Researcher: The target is the ribosomal-processing cysteine protease Prp from Lactobacillaceae: MIQANFYRDEQGYISHFRITGHADSGVYGHDIVCAAVSATAIGTVNSLQTLAGLKPKIAADQQNGGLLDVNINLDTNNDKRLISQVLLENLYGTLKSIETNYGDYISLNNDSQQEKIRG

The starting nanobody, numbered sequentially, is: QVQLVESGGGSVQAGGSLRLSCAASGSTSSVTMFGWFRQAPGKEREGVAALAPSTGRQYYADSVKGRFTVSLDNAKNTVYLQMNSLKPEDTALYYCAAFRVRFGFGGTPSLKIYWGQGTQVTVSA

Predicted structure:
């Protein structure tokens, strides 16, 4: 099962995400979801550099089912920080859509348990 | 393909409140983030508040946190900025923006930003 975790700083900005279990397993439904998650996550990491002008810290490892760990330094100007959040909210929303349709293969978590629901 | 029309600007005394509206039309289902920006005379445009439609997440500049609230009415495709405890330094032309992210084949997304025409907010001492 793919695990996707998003972490927010004290100001509510997404500063870190971690994806595990996205390495191919030979199970057809799982491999399709792995491809979708990997393409989306890699595209987002690239866009943090090309569109937001940031240099995220990336750790990637294909052993033990796959690991992608991305830390974003948000000590930057307000506009670059906002663009980074547009891209990261897009990643989260895309993965949420995948989870809705393929919930047997992906579990999406954010630090929403530390977050108050507001109307 | 996204059109934004702001309204609700005007003049108010310090300590007062205003609510800005941004009516969105066109391909709004593809919008990743709505944002409010402002530009005071002689200053660069700055982000004020933003809301992600898919999650309801709200983002605020430090200068307005606790005083301004961004919200979205999905049924009307309208984004609001509730501005309370207004100060003279909040005087600016306020713009609504819509951010759309698309992934192309090859993994590099493109970002398109749609802007409204702006609505003036003036806060007198």
């Amino acid at each position: 099962m793919i695990q996707a975790n998003f972490y927010r700083d004290e100001q509510g900005y997404i500063s870190h995400f971690r994806i595990t279990g996205h390495a191919d397993s030979g199970v057809y439904g799982h491999d399709i979801v792995c491809a979708a998650v990997s393409a989306t996550a890699i595209g987002t990491v690239n866009s943090l550099q090309t569109l937001a002008g940031l240099k995220p810290k990336i750790a990637a490892d294909q052993q033990n089912g796959g690991l992608l760990d991305v830390n974003i330094n948000l000590d930057t100007n307000n506009d670059k920080r906002l663009i980074s959040q547009v891209l990261l909210e897009n990643l989260y929303g895309t993965l949420k859509s995948i989870e809705t349709n393929y919930g047997d293969y992906i579990s999406l978590n954010n630090d929403s348990q530390q977050e108050k629901i507001r109307g | 393909q996204v059109q934004l029309v702001e309204s609700g600007g005007g003049s108010v005394q310090a300590g007062g409140s205003l609510r800005l509206s941004c009516a969105a039309s066109g391909s709004t289902s593809s919008v990743t983030m709505f944002g409010w920006f402002r530009q005071a005379p002689g200053k660069e445009r700055e982000g004020v508040a933003a809301l992600a439609p898919s999650t309801g997440r709200q983002y605020y500049a430090d200068s307005v946190k606790g005083r301004f609230t961004v919200s979205l009415d999905n049924a009307k495709n309208t984004v609001y900025l509730q501005m309370n405890s207004l100060k003279p330094e909040d005087t600016a032309l306020y713009y609504c923006a819509a951010f759309r992210v698309r992934f192309g084949f090859g993994g590099t997304p493109s970002l398109k930003i749609y802007w409204g025409q702006g609505t003036q907010v003036t806060v007198s001492a």

Modeller: Every structure and outcome here is a computed prediction, unconfirmed by experiment.

Researcher: Quick sanity check on the binder's T55→S: gain, loss, or wash?

Modeller: A predicted gain, making this the current lead. In CDR2, serine keeps threonine's hydrogen bond to target E89 and its packing against Y92. The binder's S54 gains a backbone hydrogen bond to target K96, while its F99 leaves target I83. Shedding a methyl group may let the loop settle better.

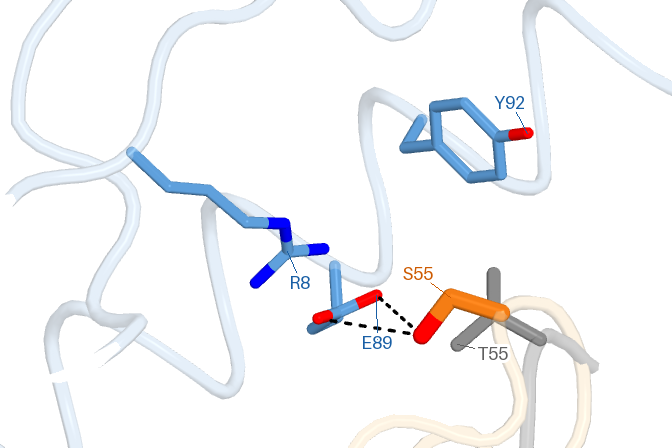
T55→S, with the old side chain gray, the new one orange, and target R8, E89 and Y92 blue. Here and below, any dashes link polar atoms that lie close in one sampled model; the text counts only contacts that most of the models share.

Researcher: Is S54→A/R100→I favourable or unfavourable for binding?

Modeller: Favourable in the prediction, so both edits carry forward. CDR2 position 54 keeps its backbone bond to target K96, and CDR3 position 100 has no lasting target contact before or after. The contacts don't explain the gain.

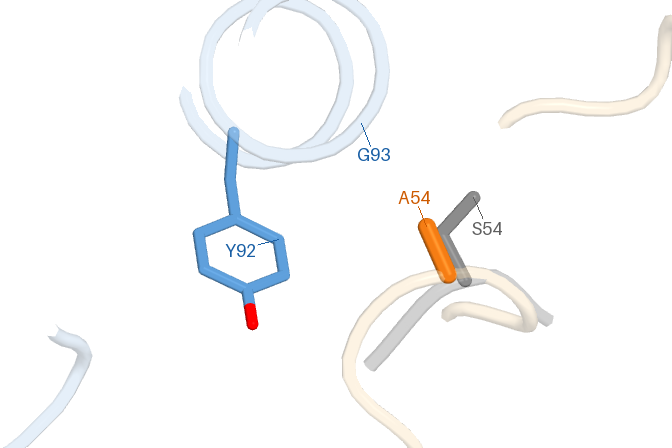
S54→A beside target Y92 and G93.

Researcher: Is S55→Y/P109→S deleterious to binding?

Modeller: Yes, it is predicted to be strongly deleterious. Tyrosine lies against target Y92 and G93 but loses the E89 hydrogen bond, and bonds to target N90 and K96 also go. In CDR3, serine only grazes target S47 and L51, where proline rests. Either edit could be responsible.

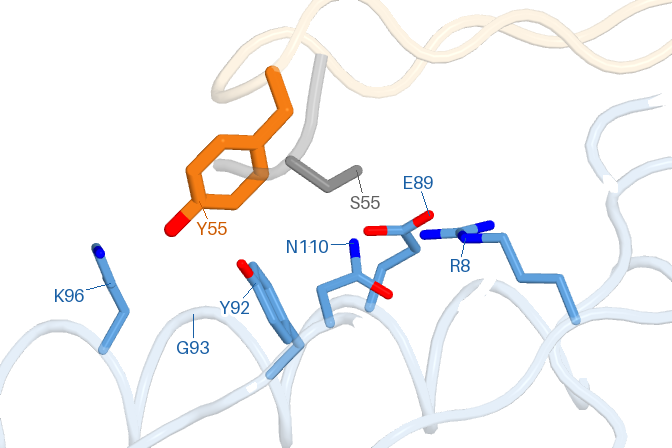
S55→Y with target E89, Y92, G93 and K96.

Researcher: Could M33→F/R57→E cost the binder some of its grip?

Modeller: Yes, the modelled grip loosens sharply. In the current lead, CDR1's M33 sits against target Q85, V86 and E89, and CDR2's R57 lies near the similarly charged target R8. Reversing that charge sounds attractive, but the variant cannot be placed reliably, so neither edit can be judged separately.

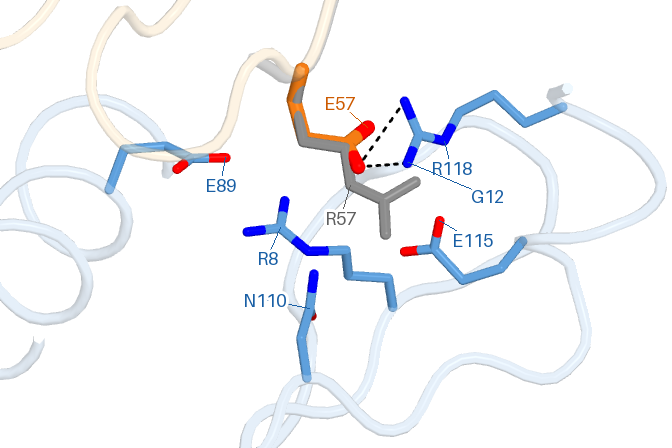
R57→E with target R8, G12, E89 and E115.

Researcher: A54→V/P109→T: gain, loss, or wash?

Modeller: A predicted wash, so the current lead stays. Valine trades the backbone bond to target K96 for packing against Y92, G93 and K96, perhaps an even exchange. Threonine preserves proline's contacts with target S47 and L51.

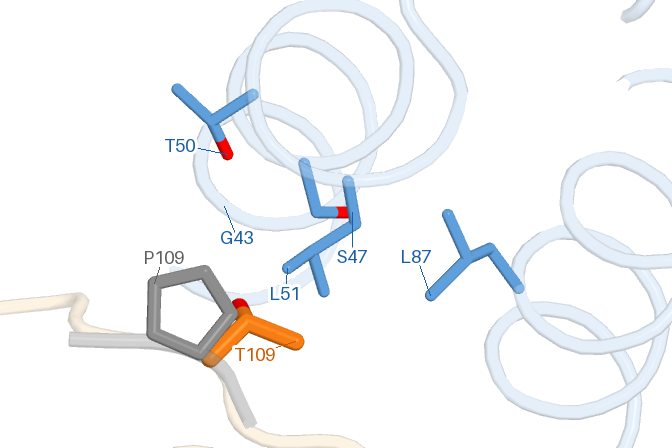
P109→T near target S47, T50 and L51.

Researcher: State whether Y59→K is favourable or unfavourable for binding.

Modeller: Highly unfavourable, as computed. This CDR2 tyrosine hydrogen-bonds to target R8 and E89 and lies against Y13 and Q85. With lysine, no dependable arrangement emerges. A flexible, positive chain probably cannot replace both the ring's packing and the hydroxyl's bonds.

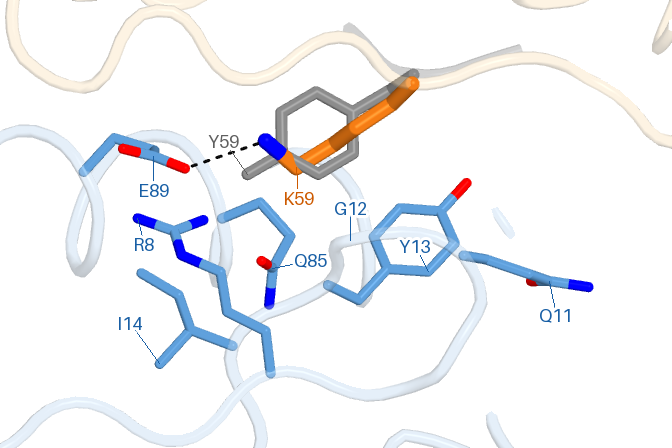
Y59→K among target R8, Y13, Q85 and E89.

Researcher: Is S55→R/F99→W deleterious?

Modeller: Yes, severely so in the prediction. In the current lead, S55 bonds to target E89, and CDR3's F99 covers target L82 and V86. Both replacements are larger and might crowd the target helix, but the variant's placement is too uncertain to tell.

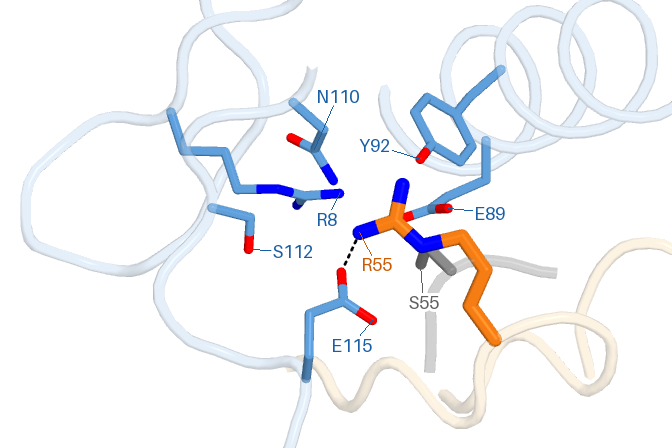
S55→R with target R8, E89 and Y92.

Researcher: Could F103→Y cost some grip?

Modeller: No, the expected grip stays about the same, and the edit isn't kept. Either ring at this CDR3 position rests on target G43, and the added hydroxyl finds no new partner.

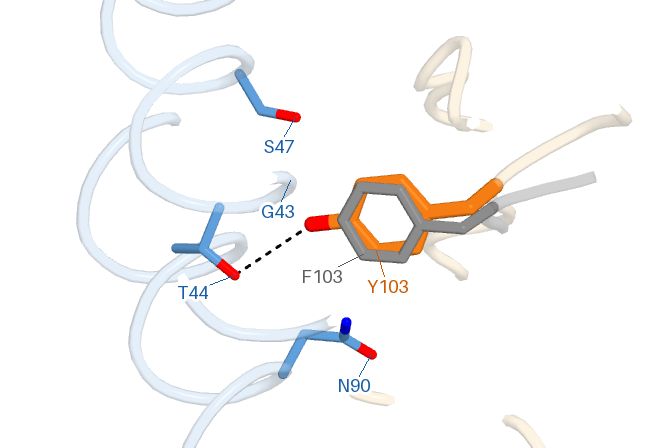
F103→Y beside target G43, T44, S47 and N90.

Researcher: Quick check on A52→K/P109→L: gain, loss, or wash?

Modeller: A large predicted loss. In the current lead, CDR2's A52 tucks against target E89, and P109 against target S47 and L51. The variant has no trustworthy pose. Lysine may lack room despite its complementary charge, though leucine could also contribute.

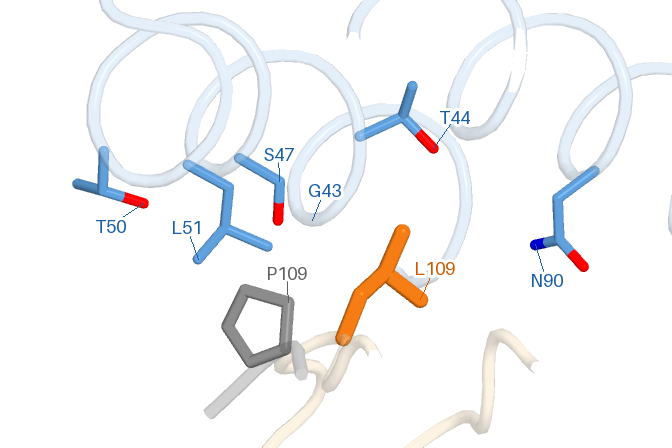
P109→L near target G43, S47 and L51.

Researcher: Is R57→T/F103→L favourable or unfavourable?

Modeller: Favourable by prediction, and it becomes the current lead. Threonine hydrogen-bonds to target R8 and touches G12, plausibly turning charge repulsion into a useful polar contact. Leucine only brushes target G43 and nearby residues. The binder's Y59 also reaches target G12, and its V101 reaches target V86. Neither edit can take sole credit.

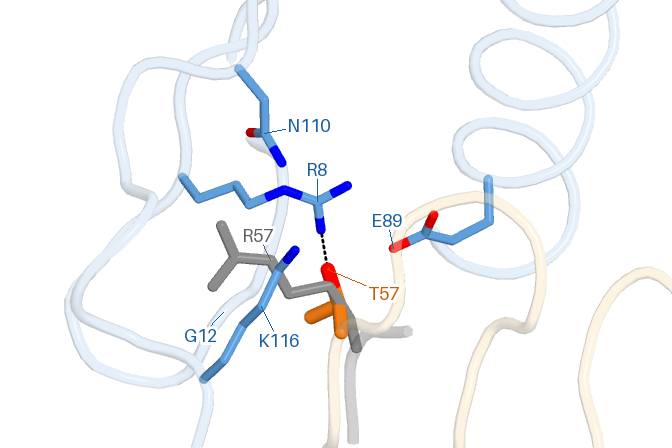
R57→T with target R8, G12 and E89.

Researcher: Is S55→D/L111→E deleterious to binding?

Modeller: Yes, the computed penalty is large. Aspartate forms a salt bridge with target R8 but puts negative charge beside E89, serine's bonding partner. In CDR3, glutamate gives up leucine's hydrophobic contact with target I83 and merely skims L51. Both changes plausibly hurt.

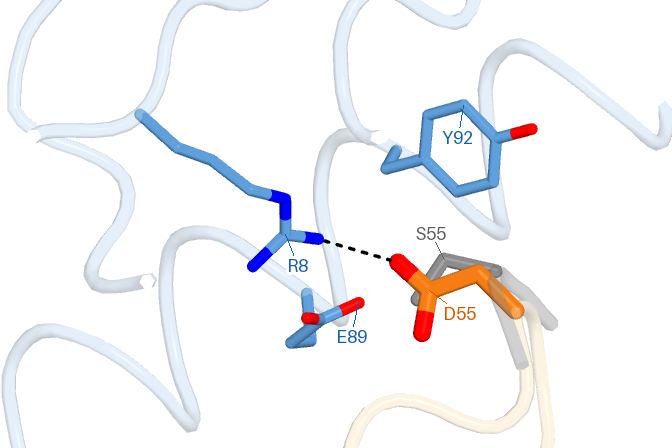
S55→D with target R8, E89 and Y92.

Researcher: Could Y59→I weaken the binder's grip?

Modeller: Yes, the predicted grip loosens. Isoleucine still meets target G12 and Y13, but loses the Q85 contact and the hydrogen bonds to R8 and E89. Hydrophobic bulk alone seems insufficient without tyrosine's reach and hydroxyl.

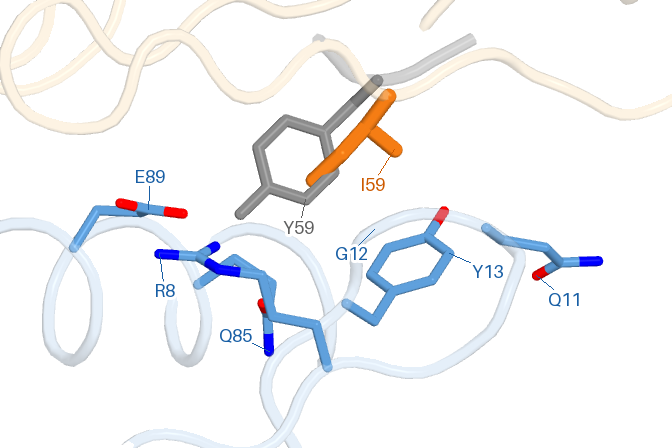
Y59→I among target R8, G12, Y13, Q85 and E89.

Researcher: A54→Q/G56→P: gain, loss, or wash?

Modeller: A heavy loss, as modelled. Position 54 loses its backbone bond to target K96 and scarcely reaches G93. Proline, replacing a CDR2 glycine with no stable contact, just grazes target E115 and K116. The binder shifts, and its T32 loses a hydrogen bond to target N90. Proline may distort the loop, but its effect isn't isolated.

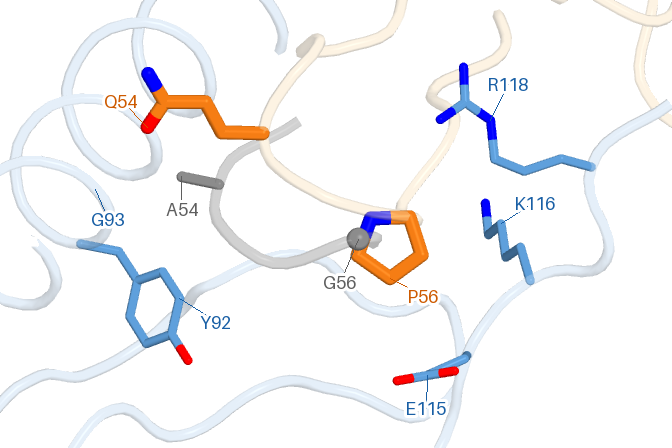
A54→Q/G56→P with target Y92, G93, E115 and K116.

Researcher: State whether M33→R is favourable or unfavourable.

Modeller: Very unfavourable in the prediction. Methionine fits against target Q85, V86 and E89, whereas arginine yields no reliable complex. Despite the nearby glutamate, this spot probably needs nonpolar packing more than a positive charge.

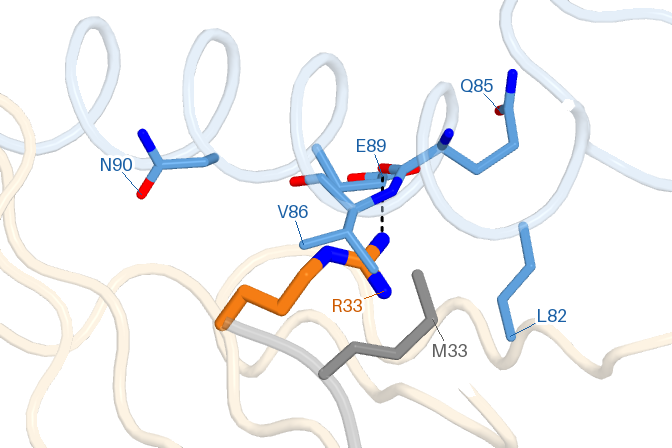
M33→R beside target Q85, V86 and E89.

Researcher: Is S55→W/L103→N deleterious?

Modeller: Yes, it is expected to be highly deleterious. Tryptophan leans on target E89 and Y92 without serine's hydrogen bond. Asparagine bonds to target N90, but the binder moves, and its T32 and A54 lose their bonds to target N90 and K96. Bulk at 55 may drive that movement.

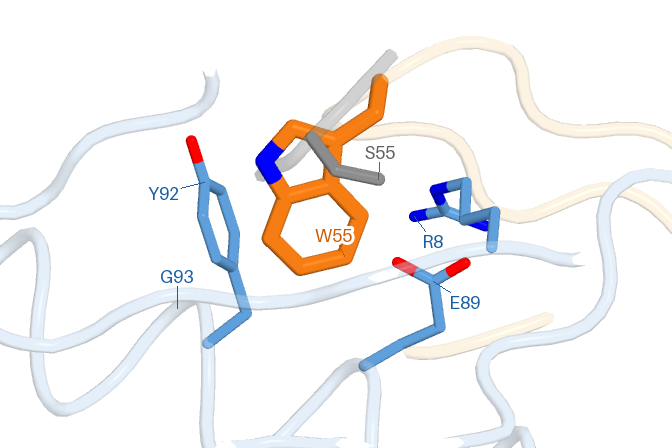
S55→W with target E89, Y92 and G93.

Researcher: Could S55→E/Q58→V cost some grip?

Modeller: Yes, the modelled grip loosens greatly. Glutamate forms a salt bridge with target K96, but the hydrogen bond to E89 and the backbone bond to K96 disappear as the binder shifts. CDR2 position 58 hardly touches target Q11 either way, so glutamate is the likelier cause.

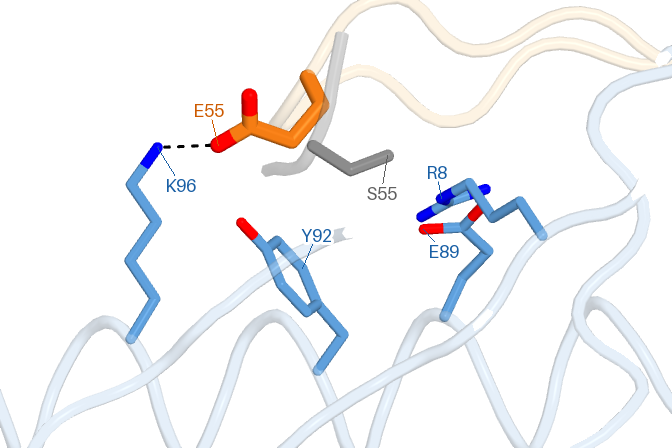
S55→E with target E89, Y92 and K96.

Researcher: Quick check on Q58→V/P109→H: gain, loss, or wash?

Modeller: A computed wash, and neither edit is kept. Position 58 stays peripheral. Histidine meets target G43, T44, S47 and L87, with a hydrogen bond to T44 and a backbone bond to S47. However, the binder's T32 loses its bond to target N90 and its V101 leaves target V86, which may cancel the benefit.

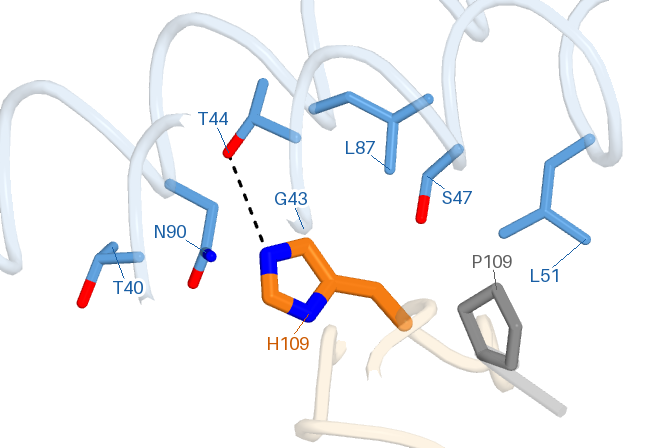
P109→H among target G43, T44, S47 and L87.

Researcher: Which design is best overall?

Modeller: The one carrying S54→A/T55→S/R57→T/R100→I/F103→L. It is predicted to bind far better than the start, with a confidently modelled interface: QVQLVESGGGSVQAGGSLRLSCAASGSTSSVTMFGWFRQAPGKEREGVAALAPASGTQYYADSVKGRFTVSLDNAKNTVYLQMNSLKPEDTALYYCAAFIVRLGFGGTPSLKIYWGQGTQVTVSA

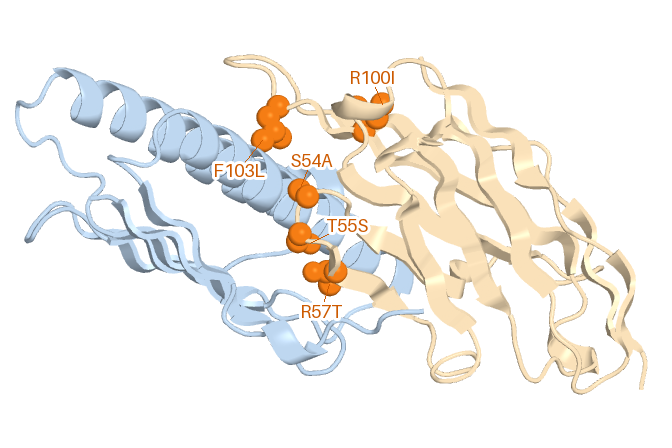
The final complex, with the target pale blue, the binder pale orange, and side chains that differ from the start as orange spheres.

Researcher: What does this target want from a binder?

Modeller: The predictions favour mostly nonpolar packing along the target helix from L82 to N90, supplied by the binder's M33, F37, F99, V101 and L111, with T32 hydrogen-bonding to target N90. In CDR2, they favour tyrosine at 59 bonding to target R8 and E89, surrounded by small, neutral residues: alanine at 52 and 54, serine at 55 for target E89, and threonine at 57 for target R8.

Binder positions 103 and 109 look more tolerant, though extra contacts there need not help. The predictions argue against arginine at 33 and against lysine or isoleucine at 59. They also discourage bulk or charge at 55, even when a salt bridge forms, although each such variant carries a second edit.